Engineer: How does a nanobody grip a site that combines a helix, a strand with available backbone groups and several arginines? The target is a Dabb family protein from Actinomycetes.

Target: MFRHVVMFKLVETTTAVQKEALLAGLSRLPGQINQIRSFSVGLDARLAEGNFDVVVMVDFDTADDYVDYAAHPAHREFVTNCVLPVLATRSAVQYAFDR

Starting nanobody: QVQLVESGGGSVQAGGSLRLSCVASGDVDDNWIRGWFRQAPGKEREGVAALFPSEGRTYYADSVKGRFTVSLDNAKNTVYLQMNSLKPEDTALYYCAARKIERRLNTLRVDENYWGQGTQVTVSA

A model of the two together, with the target as the first chain:
């Protein structure tokens, strides 16, 4: 199994409508991109200063499936339309694991 | 408990049509992504079509756009794949799939697919 973890810090001017668009776009990716085996999103609880705002965890069967995911037109459209307009900072980590 | 049962596969000549059906049981509702996948001999399983029932939104692989249509009969909890203008390269074992979307106030989760057993589609030149 292969896991990709990404965190977003959103610009302070992000609206509720833009946050909803981000979540809706995320929810559609598993129907558009076959390589996504499982998927989860969490919004930060605001219990500490300096936290990021959103975490996305995506599981794949293989690292090659992640590469196909990252290059998929639906993923690129999602990033362009839903992420980039609200993105301040992005950080990511990815690793192989056994289930 | 979720069960998915495909039907409607068979043999057809190129240019022909087939309609696949997938009946879902259990708690599958409009918060689930409904999908069709196929696996040709010697190839990996690939996505063909997906349906988000709550939005009525559909997605298609480029290789089938304009030829295949996915639809839902809510009363029967049945998803259809209408396959028109069939080509020999559409020959595959076709699987229906369903995966739950769980959205709460601060979290979103999409689970792994449940799978049917598959139905064979064979397209002769």
């Amino acid at each position: 199994m292969f896991r990709h973890v990404v965190m977003f810090k959103l610009v302070e001017t992000t609206t509720a409508v833009q946050k909803e668009a981000l979540l809706a776009g995320l929810s559609r990716l598993p129907g558009q991109i076959n390589q996504i085996r499982s998927f989860s999103v969490g919004l930060d609880a605001r219990l500490a200063e300096g936290n990021f705002d959103v975490v996305v965890m995506v599981d794949f069967d293989t690292a090659d499936d992640y590469v196909d995911y990252a290059a998929h037109p639906a993923h690129r459209e999602f990033v362009t339309n839903c992420v980039l307009p609200v993105l301040a900072t992005r950080s990511a980590v990815q690793y192989a694991f056994d289930r | 408990q979720v069960q998915l049962v495909e039907s409607g596969g068979g043999s057809v000549q190129a240019g022909g049509s087939l309609r696949l059906s997938c009946v879902a049981s259990g708690d599958v509702d409009d918060n689930w992504i409904r999908g069709w996948f196929r696996q040709a001999p010697g190839k990996e399983r690939e996505g063909v079509a997906a349906l988000f029932p709550s939005e009525g939104r559909t997605y298609y692989a480029d290789s089938v756009k304009g030829r295949f249509t996915v639809s839902l009969d809510n009363a029967k909890n049945t998803v259809y794949l209408q396959m028109n203008s069939l080509k020999p390269e559409d020959t595959a074992l076709y699987y229906c799939a369903a995966r739950k979307i769980e959205r709460r106030l601060n979290t979103l989760r999409v689970d792994e697919n449940y799978w049917g057993q598959g139905t064979q589609v064979t397209v002769s030149a």

Analyst: It has to match shape, hydrogen bonds and charge together. Here CDR3 pairs with the target strand, while CDR2 meets the helix around target R28 and G31. All structures and binding effects here are computed, and none is measured. Numbering is sequential along each chain, and mutations are always in the binder.

Engineer: What happens with Y59N in CDR2 and L108V in CDR3?

Analyst: The pair is predicted to be deleterious. N59 still touches target Q32. V108 keeps its backbone hydrogen bond to target V41 but loses leucine's packing against L26, S27 and V41. Either shorter side chain could be responsible.

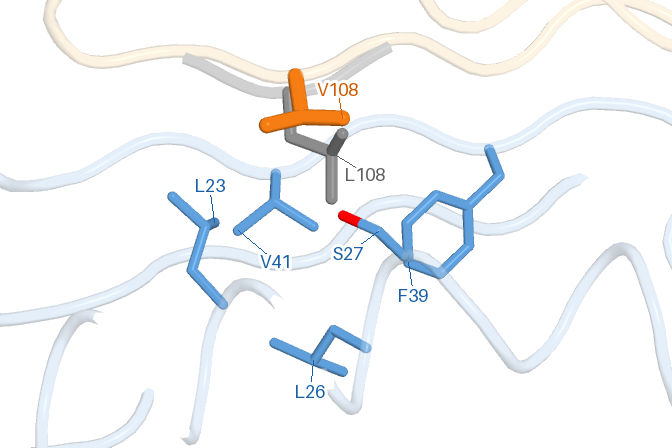
L108V beside target L26, S27 and V41, with the old side chain gray, the new one orange and target residues blue. These views use one predicted model apiece and draw its polar contacts as dashes; the text follows the consensus of the predictions, so the two can differ.

Engineer: And E55S with R57F, both in CDR2?

Analyst: This design is expected to hurt badly, and has no reliable pose. Both original residues lie against target R28, E55 forming a salt bridge and R57 bringing a like charge. Losing the bridge may outweigh any relief from repulsion.

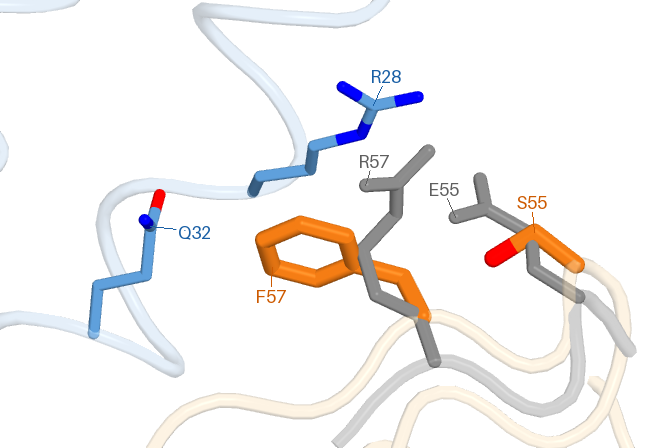
E55S and R57F with target R28 and Q32.

Engineer: What about F52W in the same loop?

Analyst: It is predicted to be neutral, so the baseline stands. Tryptophan keeps phenylalanine's contacts with target R28 and G31 and adds Q32. The larger ring seems to fit without adding value.

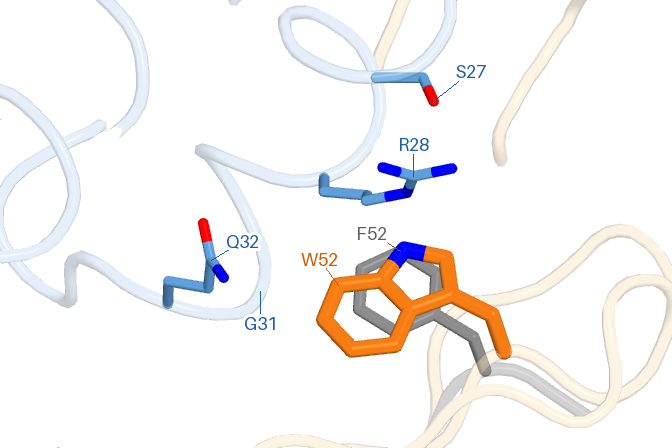
F52W with target R28, G31 and Q32.

Engineer: How does E112Y in CDR3 fare?

Analyst: It comes out far behind in the prediction. E112 forms salt bridges with the target's R37 and R99. A bulky, uncharged tyrosine cannot supply those, and the model finds no convincing placement for the binder.

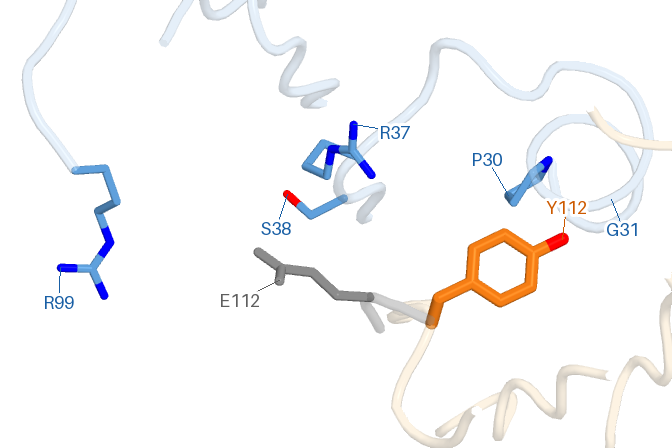
E112Y with target R37 and R99.

Engineer: Suppose the binder's own R99, in CDR3, changes: R99K.

Analyst: That is predicted to destabilize the complex. Arginine packs against target P30 and hydrogen-bonds to the backbone of I36 and R37. Lysine stays on P30 and bonds to its backbone instead. Charge is conserved, so arginine's branched set of donors probably matters.

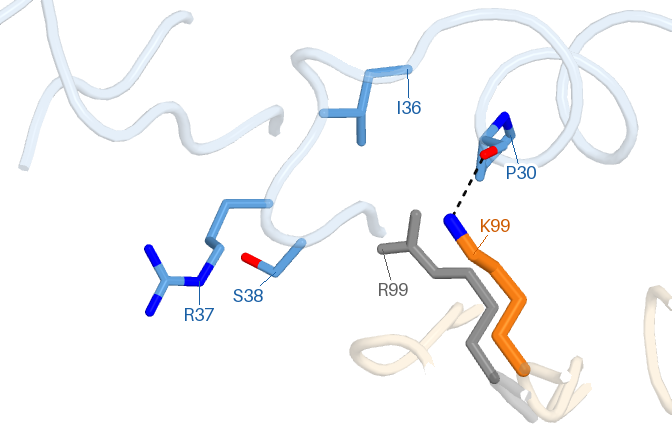
Binder R99K with target P30, I36 and R37.

Engineer: What does N106A do in that loop?

Analyst: The design is expected to be a weaker binder. Alanine retains the backbone hydrogen bond to target L43, so the contacts leave the decline unexplained.

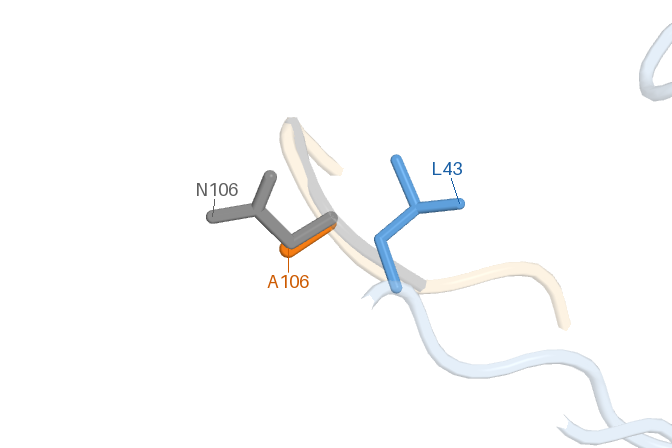
N106A with target L43.

Engineer: And L108V together with E112Q?

Analyst: The combination is expected to hurt. Valine again keeps the backbone bond and loses the packing. Glutamine still rests against target R37 but forms neither salt bridge, and binder R103 loses target E20 and L23. The mutations' effects cannot be separated.

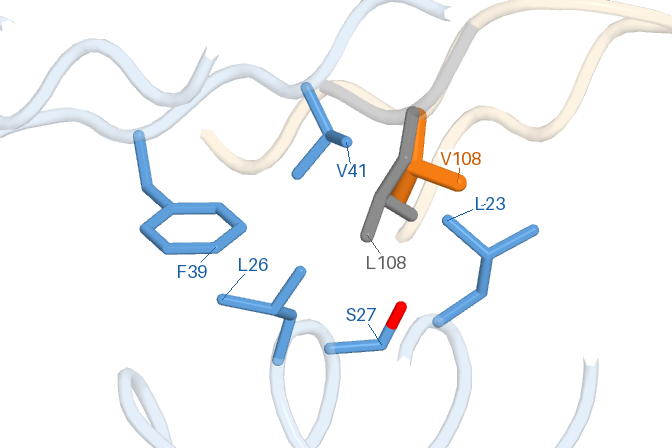
L108V with target L23, L26, S27 and V41.

Engineer: What follows from F52N with R103Q in CDR3?

Analyst: They are predicted to be strongly deleterious. Neither new residue holds a steady contact. F52's packing on the target helix disappears, as do R103's bridge to target E20 and contact with L23. Binder E55 also loses its bridge to target R28, suggesting wider disruption.

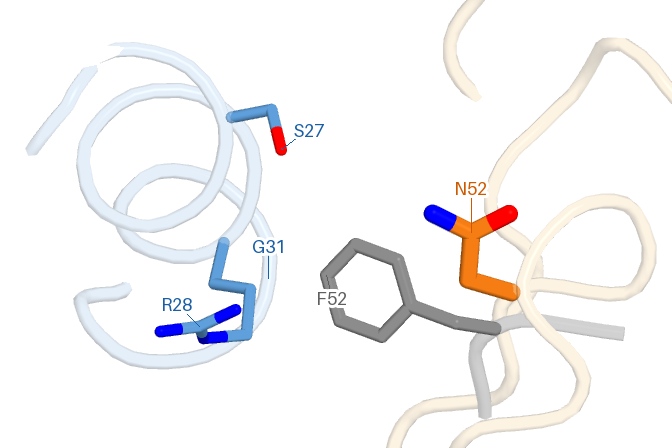
F52N with target S27, R28 and G31.

Engineer: How about V28I in CDR1 with L105G in CDR3?

Analyst: The prediction is essentially unchanged, and neither is kept. Binder position 28 has no lasting target contact either way, and L105 only grazes target L43, so there is probably little to lose.

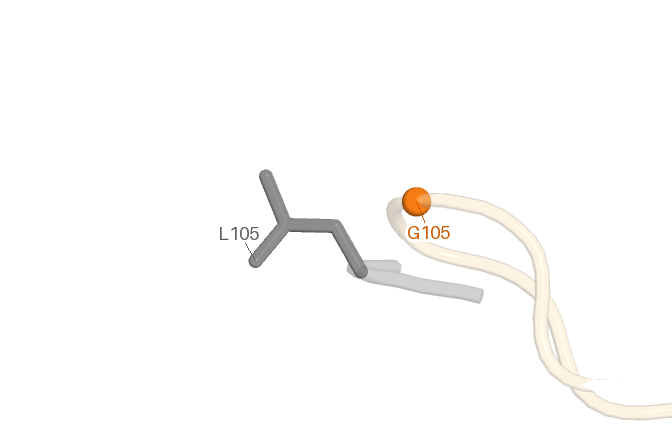
L105G, with no target residue near enough to be drawn.

Engineer: What if E112R reverses that charge?

Analyst: It comes out behind in the prediction. Both salt bridges vanish, and the new arginine sits near the target's positive R99. With the tyrosine and glutamine designs, this suggests a preference for an acid, though the contacts don't explain why tyrosine fares worse than arginine.

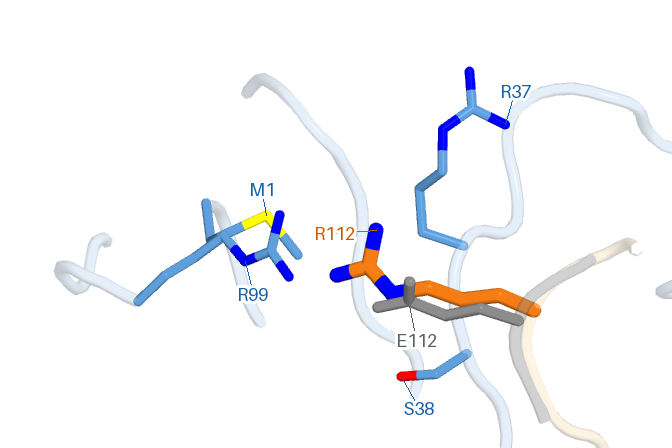
E112R with target R37 and R99.

Engineer: What about R57F paired with L108I?

Analyst: This is predicted to stabilize the complex, and both mutations enter the baseline. F57 packs against target R28 without the like charge, plausibly a better match. I108 loses target L26 but retains S27, V41 and the backbone bond. Binder R103 trades target E20 and L23 for a hydrogen bond to S27. Neither mutation earns sole credit, but the result points to E55S as the likelier problem in the earlier R57F design.

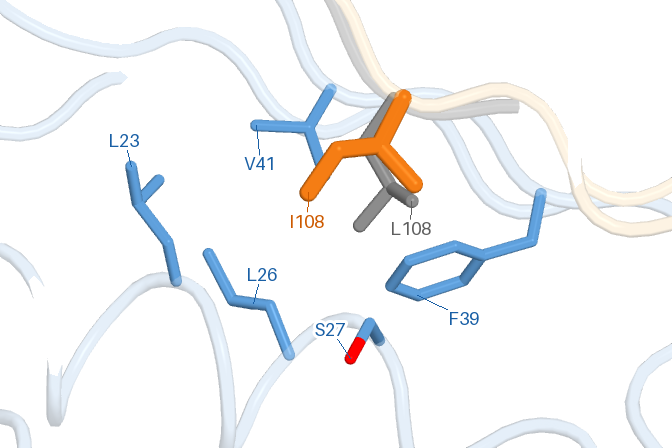
L108I with target L26, S27 and V41.

Engineer: From there, what do F52G and R103Y do?

Analyst: They are expected to hurt severely, leaving no trustworthy pose. Glycine removes the ring lying on target R28, and tyrosine replaces the arginine bonded to target S27. Both designs that remove this ring also change R103, so the blame is unresolved.

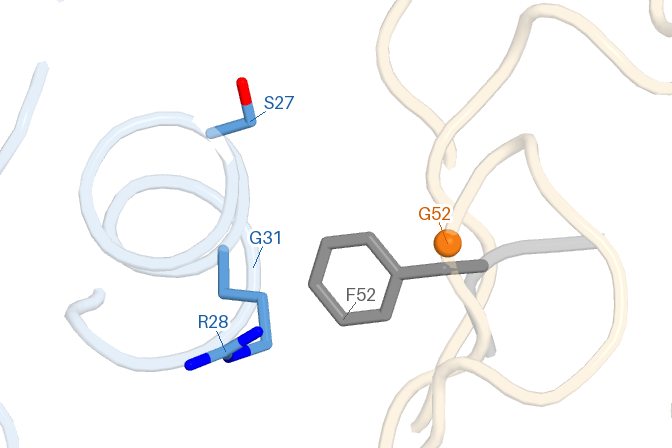
F52G with target S27, R28 and G31.

Engineer: And I101F in CDR3?

Analyst: It is expected to be a much weaker binder. Isoleucine only brushes target S27, whereas phenylalanine packs against it. Binder R103 regains target E20, but F52 and E55 lose their packing and salt bridge with target R28, and binder R99 loses its packing on target P30. The ring may be displacing more useful contacts.

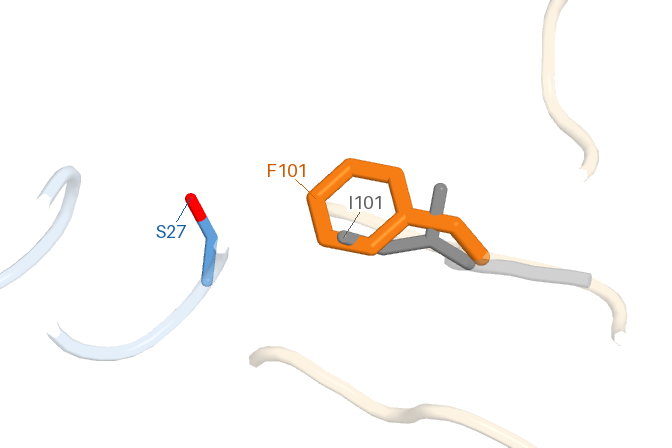
I101F with target S27.

Engineer: How does A50L in CDR2 compare?

Analyst: It is predicted to destabilize the complex greatly, with no dependable binding arrangement. Alanine sits against target G31. Glycine allows a close approach to the helix backbone, probably leaving too little room for leucine.

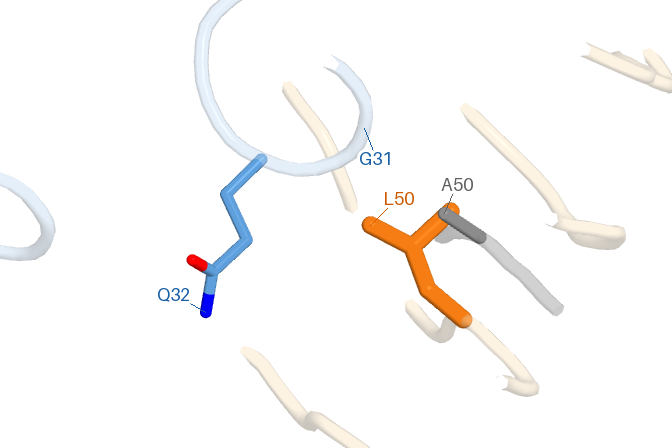
A50L with target G31 and Q32.

Engineer: What does Y59W do?

Analyst: It comes out far ahead in the prediction and joins the baseline. Both rings contact target Q32, so no new partner explains the gain. The broader indole may cover the glutamine more fully.

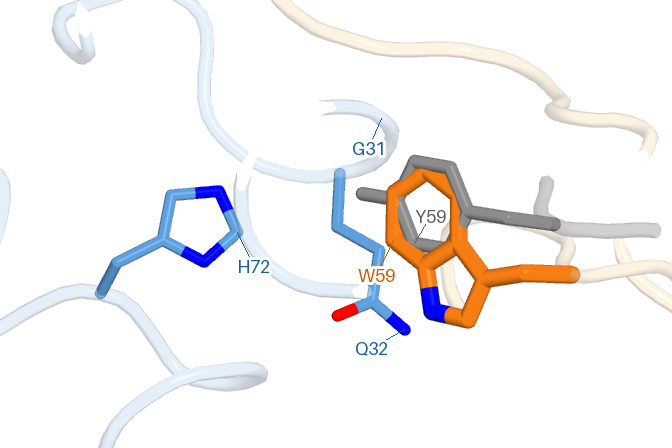
Y59W with target G31, Q32 and H72.

Engineer: And W59Q on that baseline?

Analyst: Glutamine is predicted to be deleterious. It still touches target Q32 and adds a hydrogen bond to the backbone of target R28, while framework R45 loses its bond to target N34. As the earlier asparagine design hints, an amide seems a poor substitute for aromatic surface here.

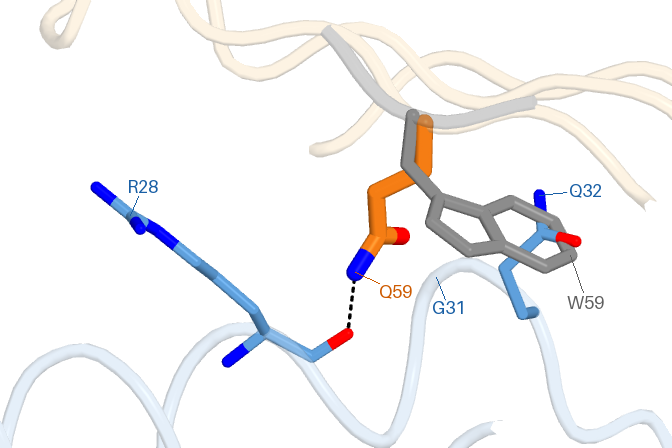
W59Q with target R28 and Q32.

Engineer: What about I33F in CDR1 with I108L?

Analyst: Together they are expected to hurt considerably. I33 lightly touches target S27, P30 and G31, while F33 packs against G31 and binder A50 loses that contact. L108 adds target L26 and F39 to isoleucine's partners. Since leucine is accommodated in the starting design, crowding by F33 is the likelier cause, though it is not isolated.

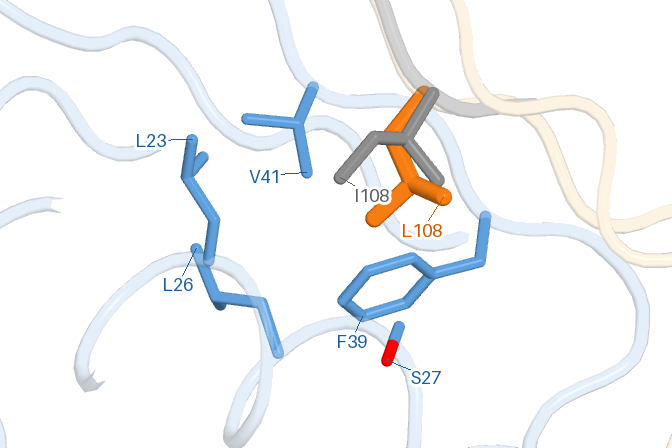
I108L with target L26, S27, F39 and V41.

Engineer: Which design leads overall?

Analyst: The one carrying R57F, Y59W and L108I, predicted to bind far better than the start, with a confidently modelled interface.

Final nanobody: QVQLVESGGGSVQAGGSLRLSCVASGDVDDNWIRGWFRQAPGKEREGVAALFPSEGFTWYADSVKGRFTVSLDNAKNTVYLQMNSLKPEDTALYYCAARKIERRLNTIRVDENYWGQGTQVTVSA

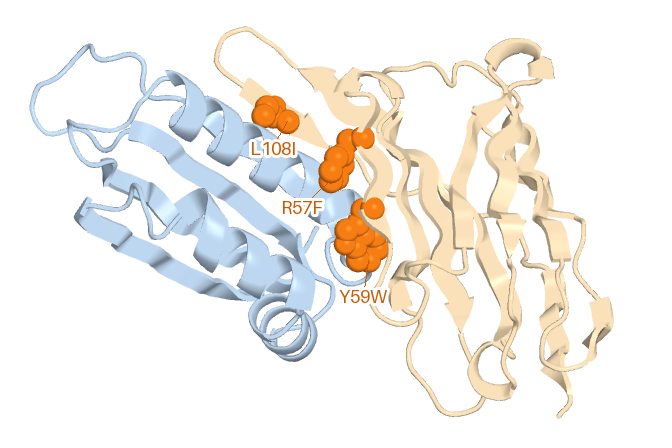
The final complex, with the target pale blue, the binder pale orange and side chains differing from the start as orange spheres.

Engineer: So what does this target want from a binder?

Analyst: Along the target strand, the predictions favor backbone pairing from binder 106, 108 and 110 to target L43, V41 and F39, with asparagine at 106 and isoleucine or leucine at 108. They favor arginine at binder 99 to reach the target backbone, and glutamate at 112 facing target R37.

On the helix, they favor tryptophan at binder 59 against target Q32. Target R28 appears best served by binder E55 and aromatic rings at 52 and 57, although that evidence comes mostly from paired mutations. They disfavor added bulk at binder 50, 101 and probably 33, and the loss of either glutamate. An extra contact is no gain in itself if its neighbors lose theirs.